Reading a nanobody interface on a DNA repair methyltransferase

A proline lies in a loop of the target, just beyond a glutamine, a phenylalanine and a serine, and the site extends from this loop onto helices bearing leucines and glutamates. The target is methylated-DNA--[protein]-cysteine S-methyltransferase from Capnocytophaga sp. oral taxon 338, possibly a single domain of it. The binder is a nanobody, with three variable loops (CDR1 to CDR3) on a framework. Every structure and outcome here is computed rather than measured.

Target sequence: MKILKLKTFMKLYKKELTTPLGNLIALASQGELFLLDFSDSKGLTAEIKQVINSSKGLLVQGESNLFPLLEEELSLYFQGDLQQFSIPLHLIGTDFQKRVWQELLKIPYGNYISYQEQAQRMGQPKAVRAVAGANGHNKIVILIPCHRVVGSNGTLTGYSSGLWRKQKLLEIEHISCDEKYRLCQKEILTKPASPIY

Starting nanobody: QVQLQESGGGLVQAGGSLRLSCAASGNIDGILLMGWYRQAPGKERELVAGIITSGITVYADSVKGRFTISRDNAKNTVYLQMNSLKPEDTAVYYCAVRLPNPELANGSYSYWGQGTQVTVSS

This is the structural model for those sequences.
């Protein structure tokens, strides 16, 4: 029997949140949000394991201090009444993945960029496929806005929790898509205002 | 840059009170959240109380009913009134702000003060 070391691990709290697009699973410490993803996401179990392992954490019963604020901000977002989230985030991933996700956070509400432009902004214009892969490993959906990145031909391309959700998120942000998951032609012809600050 | 000036920490007996304040200055347009976090030795930093621009407040369960956060928008200053203090409240208290266009440092979206020690003796 080892010395009692249970007190040295990070406590992570889990909550399932209802939204118009389905249920989200949130993992948070008392200070930061580590994971937010749809409960039916194919990668959810692996993401939860990665968060727990990398944070040296343990899922415990109880509530994070952040959950009431997260619930309020998500409710306002889905009503169209919130453009920027205030929840502190903790990013778990490789250095490259974190750089990709930090670039996503610079894309303003109601705007989008291509995967090619995302790679260019990172100073790695030839790494488009690697950037798209990192977008797909986003563990904090909506708040890290990977849904704001699309194909340069105007297709939504992919979304880990289903293209229908990506379309709905874009529609909340006033970006129209057709039934084949393509941006409207007028939006394809012009890039939205620069996402720089 | 955002600068945060904290004050009000110190040593107090259990059951006593302290008032923390934090003034934000610099490029502070559009602050989304002002709040207080605390970190005790060997523990994770935790949100104690926060107030967003709409006036909505949040509190850690452990401080509800004892702590009150408030904000003076004209001065960009946030206050934490801490009543009925317990030894468990002993920690370094950090003021933090979140901006709409964060410059991300080490994966953080917040600017932090240097912290002020609160020590509650039994």
């Amino acid at each position: 029997m080892k010395i009692l070391k249970l007190k040295t691990f990070m406590k992570l709290y889990k909550k399932e949140l209802t939204t118009p697009l389905g249920n989200l699973i949130a993992l948070a410490s008392q200070g930061e949000l580590f994971l937010l993803d749809f409960s039916d996401s194919k990668g959810l179990t692996a993401e939860i394991k990665q968060v727990i392992n990398s944070s040296k954490g343990l899922l415990v019963q109880g509530e994070s201090n952040l959950f009431p604020l997260l619930e309020e901000e998500l409710s306002l977002y889905f009503q169209g009444d919130l453009q920027q989230f205030s929840i502190p985030l903790h990013l778990i991933g490789t250095d490259f993945q974190k750089r990709v996700w930090q670039e996503l956070l610079k894309i303003p509400y109601g705007n989008y960029i291509s995967y090619q432009e995302q790679a260019q902004r990172m100073g790695q214009p030839k790494a488009v496929r690697a950037v798209a892969g990192a977008n797909g490993h986003n563990k904090i959906v909506i708040l890290i806005p990977c849904h704001r990145v699309v194909g340069s031909n105007g297709t939504l391309t992919g979304y880990s929790s289903g293209l229908w959700r990506k379309q709905k998120l874009l529609e909340i942000e006033h970006i129209s898509c057709d039934e084949k998951y393509r941006l409207c032609q007028k939006e394809i012809l012009t890039k939205p205002a620069s996402p720089i600050y | 840059q955002v600068q945060l000036q904290e004050s009000g920490g110190g040593l107090v007996q259990a059951g006593g009170s302290l008032r923390l304040s934090c003034a934000a200055s610099g490029n502070i347009d559009g602050i989304l959240l002002m709040g207080w976090y605390r970190q005790a030795p060997g523990k994770e930093r935790e949100l104690v109380a926060g107030i967003i621009t709409s006036g909505i407040t949040v509190y850690a369960d452990s401080v509800k009913g004892r702590f009150t956060i408030s904000r003076d928008n004209a001065k960009n200053t946030v206050y934490l009134q801490m009543n009925s203090l317990k030894p468990e409240d002993t920690a370094v208290y950090y003021c933090a702000v979140r901006l709409p266009n964060p410059e991300l440092a080490n994966g953080s979206y917040s600017y932090w003060g240097q912290g002020t020690q609160v020590t509650v003796s039994s």

Numbering runs sequentially along each chain and follows no antibody scheme. Every replacement is in the binder, and each design is made from and compared with the running best, initially the starting nanobody.

Design 1. Binder L32 in CDR1 rests against target Q84 and S86, and P100 in CDR3 against target Q84. What does L32→N + P100→T do? Prediction: The pair greatly destabilizes the complex. No reliable binding arrangement emerges. Losing nonpolar cover over the target loop or loosening CDR3 could be responsible, and the two effects cannot be separated.

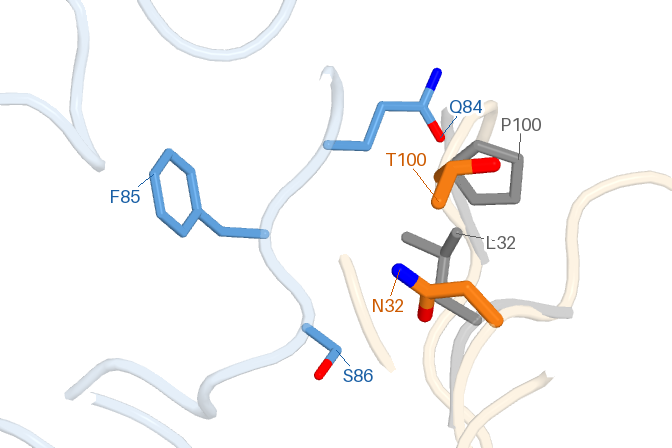
L32→N + P100→T laid onto the earlier pose near target Q84, F85 and S86, with old side chains gray, new ones orange and target residues blue. Only one of the repeated predictions is pictured each time, with dashes for its possible hydrogen bonds; only those that persist from model to model count as bonds in the text.

Design 2. Binder V58 in CDR2 lies against target L69. How does V58→D fare? Prediction: The complex is strongly destabilized. The model cannot place the binder with confidence. Aspartate probably pays heavily for shedding water beside a leucine, and nearby target E72 may repel it.

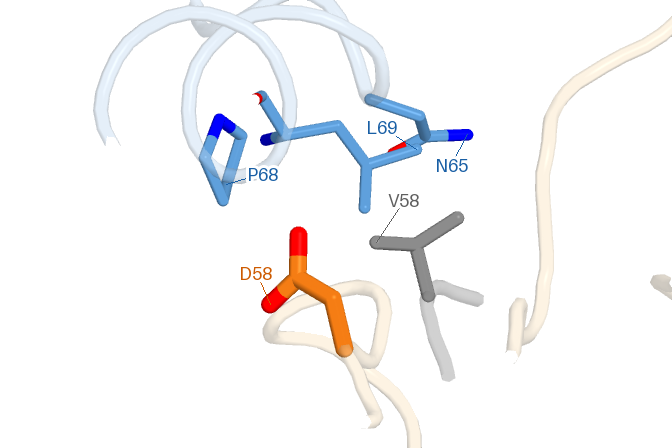
V58→D near target N65, P68 and L69.

Design 3. In CDR3, binder L104 contacts target Q102, while G107 grazes target L89 and L91. What follows from L104→A + G107→L? Prediction: Stability is about the same, and the running best stands. A104 has no lasting contact, but L107 meets target L91 and Q102, and binder S108 reaches target E32. One leucine may simply compensate for the other.

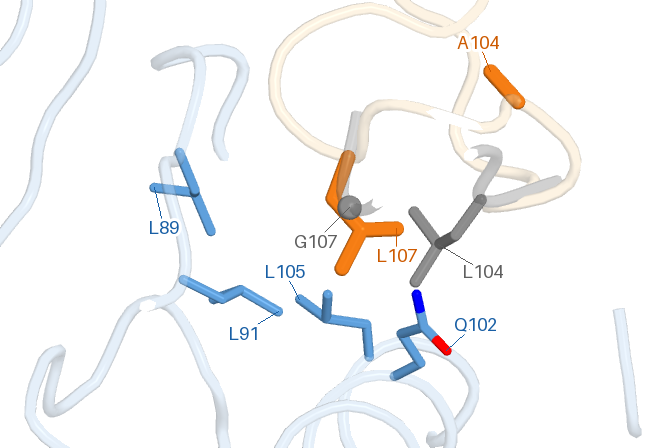
L104→A + G107→L near target L89, L91, Q102 and L105.

Design 4. Binder L33 in CDR1 only brushes target L69 and S86. Does L33→H make a difference? Prediction: Stability hardly changes, so the replacement is not kept. H33 lies against target S86, a contact that seems to offer no net advantage over the leucine's.

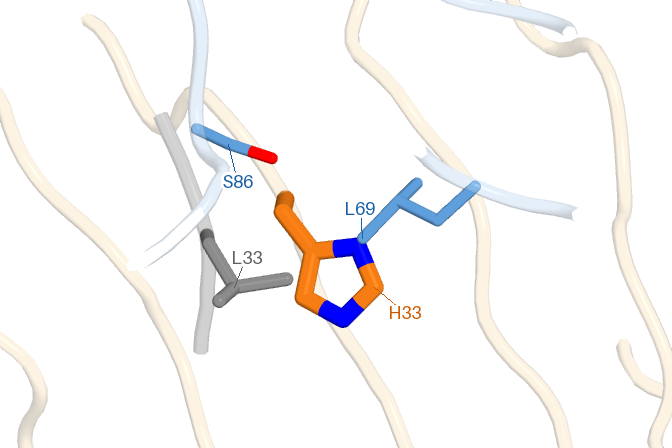
L33→H near target L69 and S86.

Design 5. Binder R98 in CDR3 contacts target S86 and hydrogen-bonds to the backbone of target F85, S86 and I87, while binder L104 rests on target Q102. What comes of R98→I + L104→A? Prediction: The pair greatly stabilizes the complex and becomes the running best. I98 lightly touches target S86 and P88, and A104 has no regular partner. The pose shifts, bringing binder E46, L47 and I52 against target N65, L69 and L76, respectively. Binder L47 loses its backbone bond to target Q30, and binder P100 eases off target Q84. Removing a long, charged side chain may allow a better overall fit, though neither replacement is tested alone.

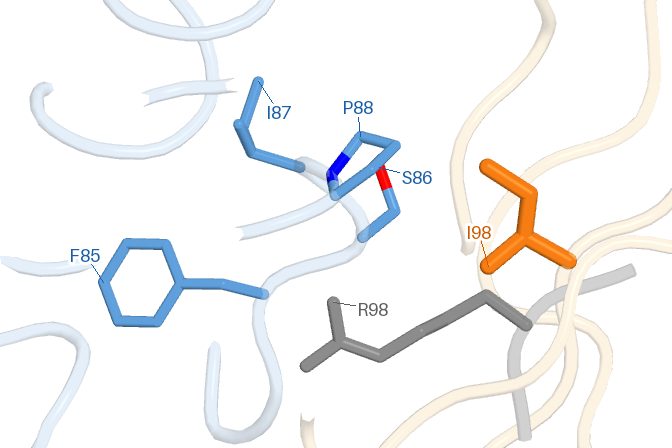
R98→I near target F85, S86, I87 and P88.

Design 6. Binder L33 now sits against target L69 and S86, and P100 just reaches target Q84. What is the effect of L33→P + P100→A? Prediction: A large destabilization results. P33 keeps target S86 but not L69, and A100 skims target K106. The binder shifts, regaining its L47 backbone bond to target Q30 but losing contacts that include binder L32 with target S86 and binder N106 with target L89. Adding one proline and removing another may reshape both loops.

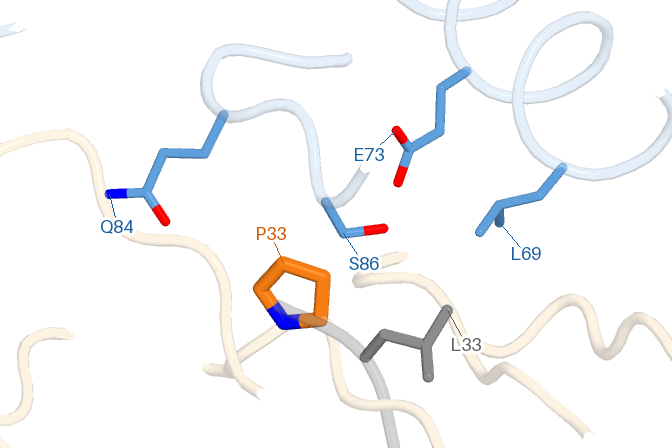
L33→P near target L69, E73, Q84 and S86.

Design 7. In CDR2, binder I52 leans on target L76, and I56 on target E72 and L76. How does the complex respond to I52→P + I56→V? Prediction: It is severely destabilized. No dependable pose is found. Both side chains shrink, which plausibly weakens packing on the helix, and proline may also distort CDR2.

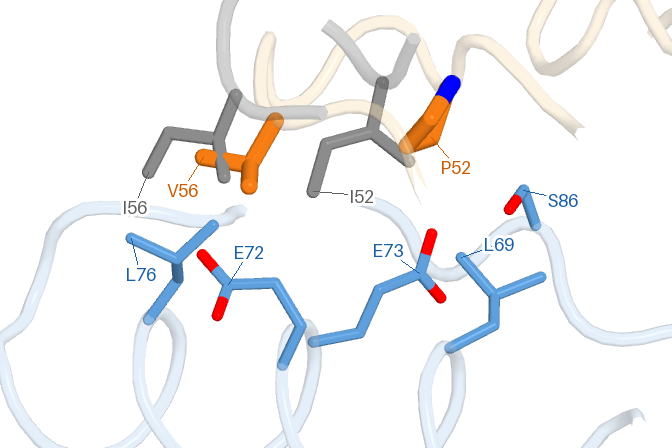
I52→P + I56→V near target L69, E72, E73, L76 and S86.

Design 8. Binder L32 contacts target Q84 and S86, and G107 in CDR3 grazes target L105. What does L32→S + G107→F bring? Prediction: Together they sharply destabilize the complex. The binder's position becomes uncertain. Serine may be too small and polar to stand in for leucine, or phenylalanine may crowd CDR3, although leucine at 107 is tolerated in design 3.

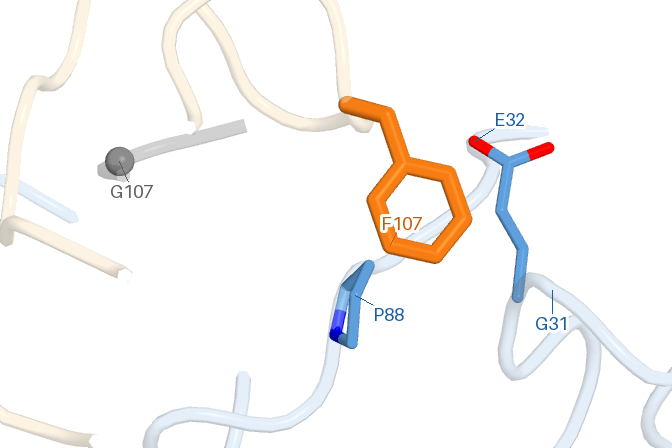
G107→F laid onto the earlier pose near target G31, E32 and P88.

Design 9. Binder L33 touches both target L69 and S86. What happens with L33→Q? Prediction: This replacement strongly destabilizes the complex. The model settles on no convincing pose. A flexible amide probably suits target L69 poorly. Histidine is also polar and is tolerated in design 4, but it offers a flat ring and is tested before the pose shifts.

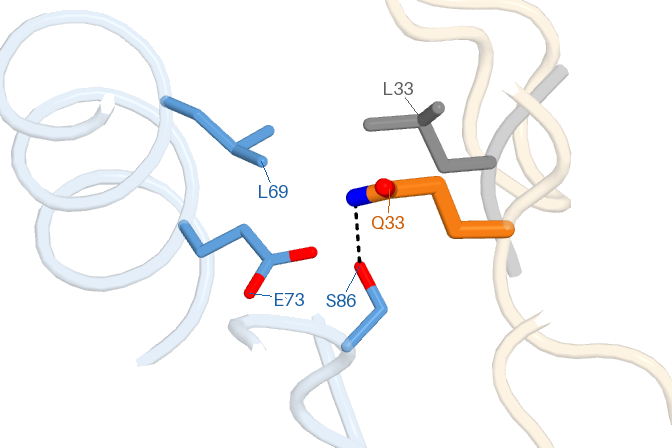
L33→Q near target L69, E73 and S86.

Design 10. Binder I56 lies on target E72 and L76, and I98 lightly meets target S86 and P88. Where does I56→T + I98→R lead? Prediction: The complex is far less stable. T56 hydrogen-bonds to target E72 but leaves L76, and R98 bonds to the backbone of target F85 and contacts S86. The pose moves, and binder E44 and E46 lose their hold on target Q30 and N65, respectively. The new hydrogen bonds apparently do not repay what is lost, though either replacement could be the cause.

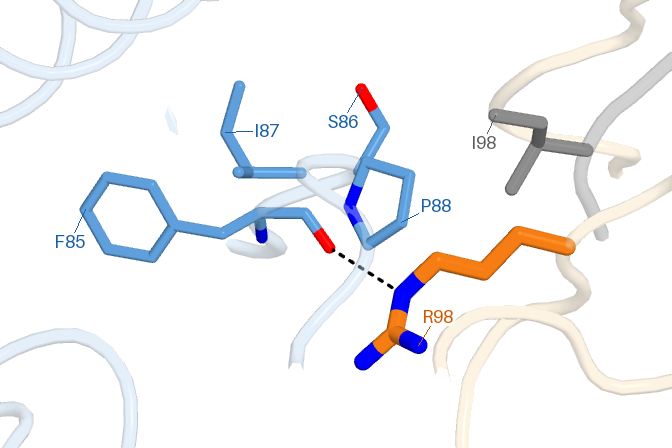
I98→R near target F85, S86, I87 and P88.

Design 11. Binder S108 in CDR3 has no persistent contact with the target. Does S108→T matter? Prediction: It stabilizes the complex and is carried into the running best. T108 brushes target F85 and P88, while binder E46 loses a hydrogen bond to target N65 and binder I52 leaves target L76. The added methyl group may help beside these nonpolar rings or steady CDR3, but the contacts do not fully explain the gain.

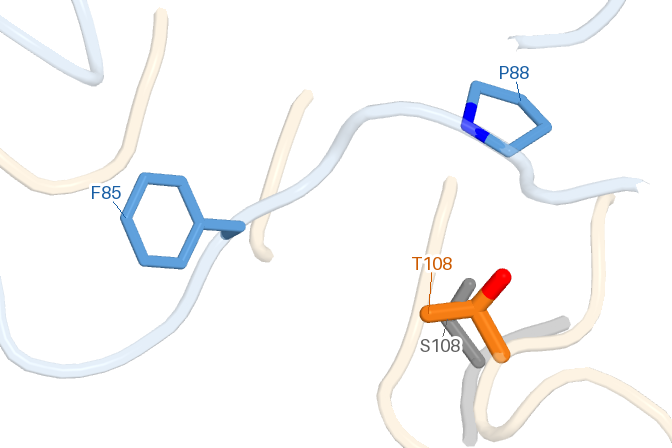
S108→T near target F85 and P88.

Design 12. Binder I98 now rests against target P88. What does I98→S do? Prediction: Stability falls steeply. There is no trustworthy pose to inspect. A small hydroxyl side chain probably cannot supply the nonpolar surface that isoleucine presents to the proline ring.

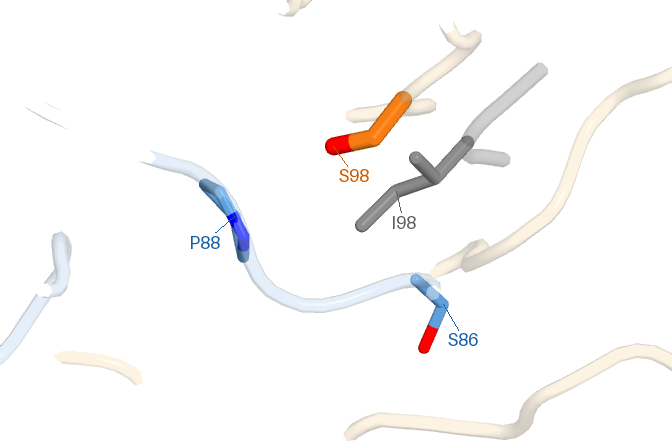
I98→S near target S86 and P88.

Design 13. In CDR2, binder S54 skims target L76, and I56 contacts target E72 and L76. How does S54→A + I56→L compare? Prediction: The complex is about as stable as before, and neither replacement is kept. A54 makes no consistent contact, and L56 holds target L76 but not E72. Keeping a large aliphatic group against the target's leucine may be what counts.

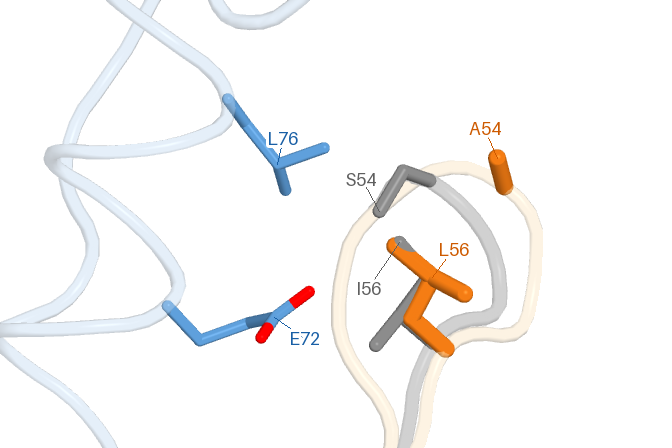
S54→A + I56→L near target E72 and L76.

Design 14. Binder L32 lies against target Q84 and S86, and I98 against target P88. What results from L32→M + I98→T? Prediction: The pair destabilizes the complex by a wide margin. The binder cannot be positioned reliably. Threonine keeps isoleucine's branching but is smaller and more polar, while methionine is nonpolar but lacks leucine's shape. Either could spoil the fit to the target loop.

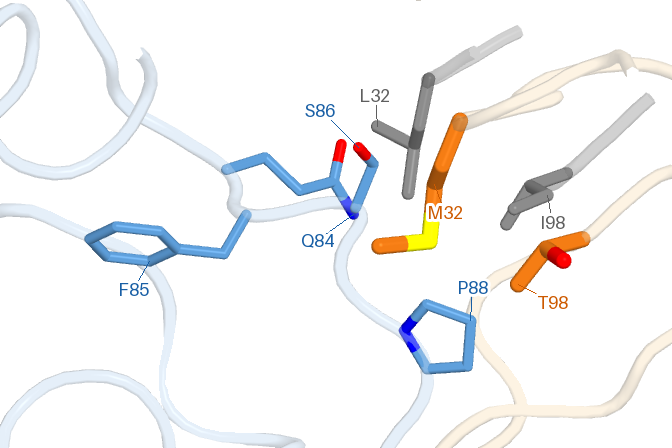
L32→M + I98→T near target Q84, F85, S86 and P88.

Design 15. Binder S54 barely reaches target L76, and the backbone of A105 in CDR3 hydrogen-bonds to target Q102. What is the outcome of S54→N + A105→P? Prediction: The complex is stabilized, and both replacements join the running best. N54 grazes target D81, P105 preserves the bond to target Q102, and binder I52 gains contact with target L69. Proline may stiffen CDR3 in a useful shape, but its share cannot be separated from the asparagine's.

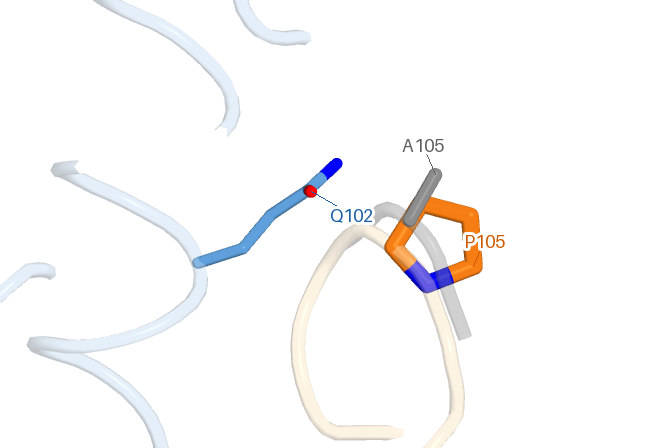
A105→P near target Q102.

Design 16. Binder T53 in CDR2 sits on target L82, and I98 on target P88. How does T53→N + I98→N turn out? Prediction: It heavily destabilizes the complex. N53 has no stable contact, N98 trades packing on target P88 for a hydrogen bond to the backbone of target S86, and binder P105 loses its bond to target Q102. Amides seem poor substitutes at these nonpolar contacts, though their separate costs are unknown.

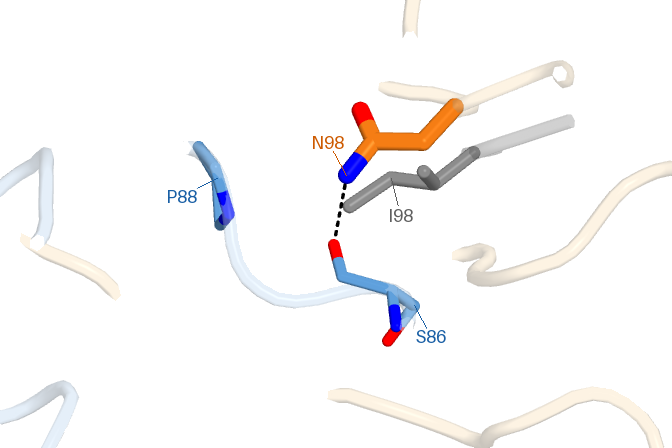
I98→N near target S86 and P88.

Design 17. Binder I98 packs against the ring of target P88. What changes with I98→Y? Prediction: The complex is destabilized, though less severely than with serine. Y98 still contacts target P88. Its ring probably preserves some nonpolar packing, while its bulk or hydroxyl fits less well than compact isoleucine.

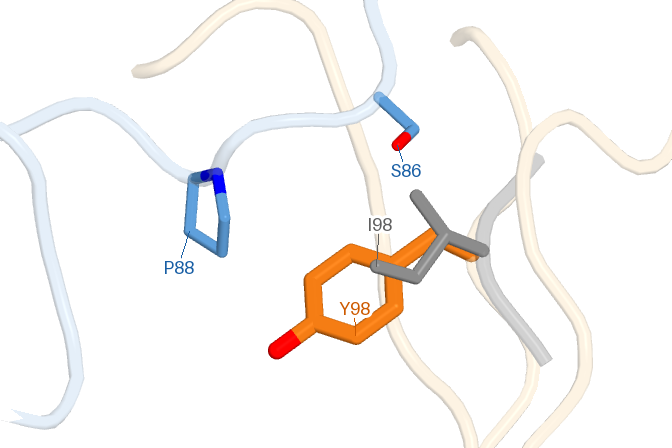
I98→Y near target S86 and P88.

Design 18. Binder L32 spans target Q84 and S86. What does L32→Q do on its own? Prediction: It greatly destabilizes the complex. Q32 retains only target S86. Binder I52 leaves target L69, although binder E44 gains a hydrogen bond to the backbone of target Q30. Leucine's branched, nonpolar shape appears to matter even against polar partners, consistent with the paired designs that put asparagine, serine or methionine here.

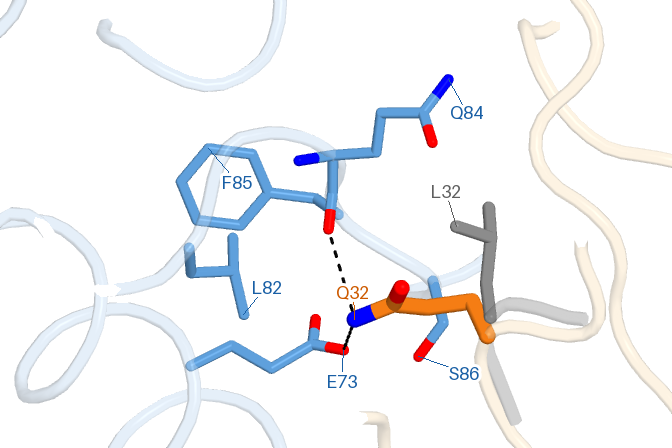
L32→Q near target E73, L82, Q84, F85 and S86.

The best design overall is design 15, which carries S54→N + R98→I + L104→A + A105→P + S108→T. It is predicted to form a far more stable complex than the starting nanobody, with a confidently modelled interface.

Final nanobody: QVQLQESGGGLVQAGGSLRLSCAASGNIDGILLMGWYRQAPGKERELVAGIITNGITVYADSVKGRFTISRDNAKNTVYLQMNSLKPEDTAVYYCAVILPNPEAPNGTYSYWGQGTQVTVSS

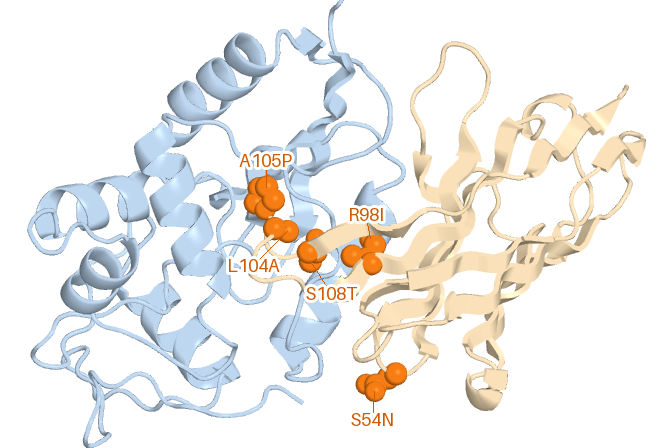
The whole final complex, with the target pale blue, the binder pale orange and side chains that differ from the start as orange spheres.

Against the target loop from Q84 to P88, the predictions favor branched, nonpolar side chains: leucine at binder 32 on target Q84 and S86, and isoleucine at binder 98 on target P88. Threonine is preferred to serine at binder 108 nearby. On the helix bearing target L69, E72 and L76, they favor leucine at binder 33, valine at 58 and isoleucine or leucine at 56, with binder I52 and framework L47 also covering target L69.

Around this core, the favored design places binder T53 on target L82 and framework residues E44, E46, L47 and A60 along the patch formed by target Q30, N65 and L66. Binder P105 hydrogen-bonds through its backbone to target Q102, and binder N106 bonds to the backbone of target L89.

The predictions argue against aspartate at binder 58, glutamine at 32 or 33, and serine or tyrosine at 98. With less certainty, because they are tested only in pairs, they also disfavor arginine, asparagine or threonine at 98 and proline at 33 or 52. Above all, they favor keeping well-fitted nonpolar packing over exchanging it for hydrogen bonds.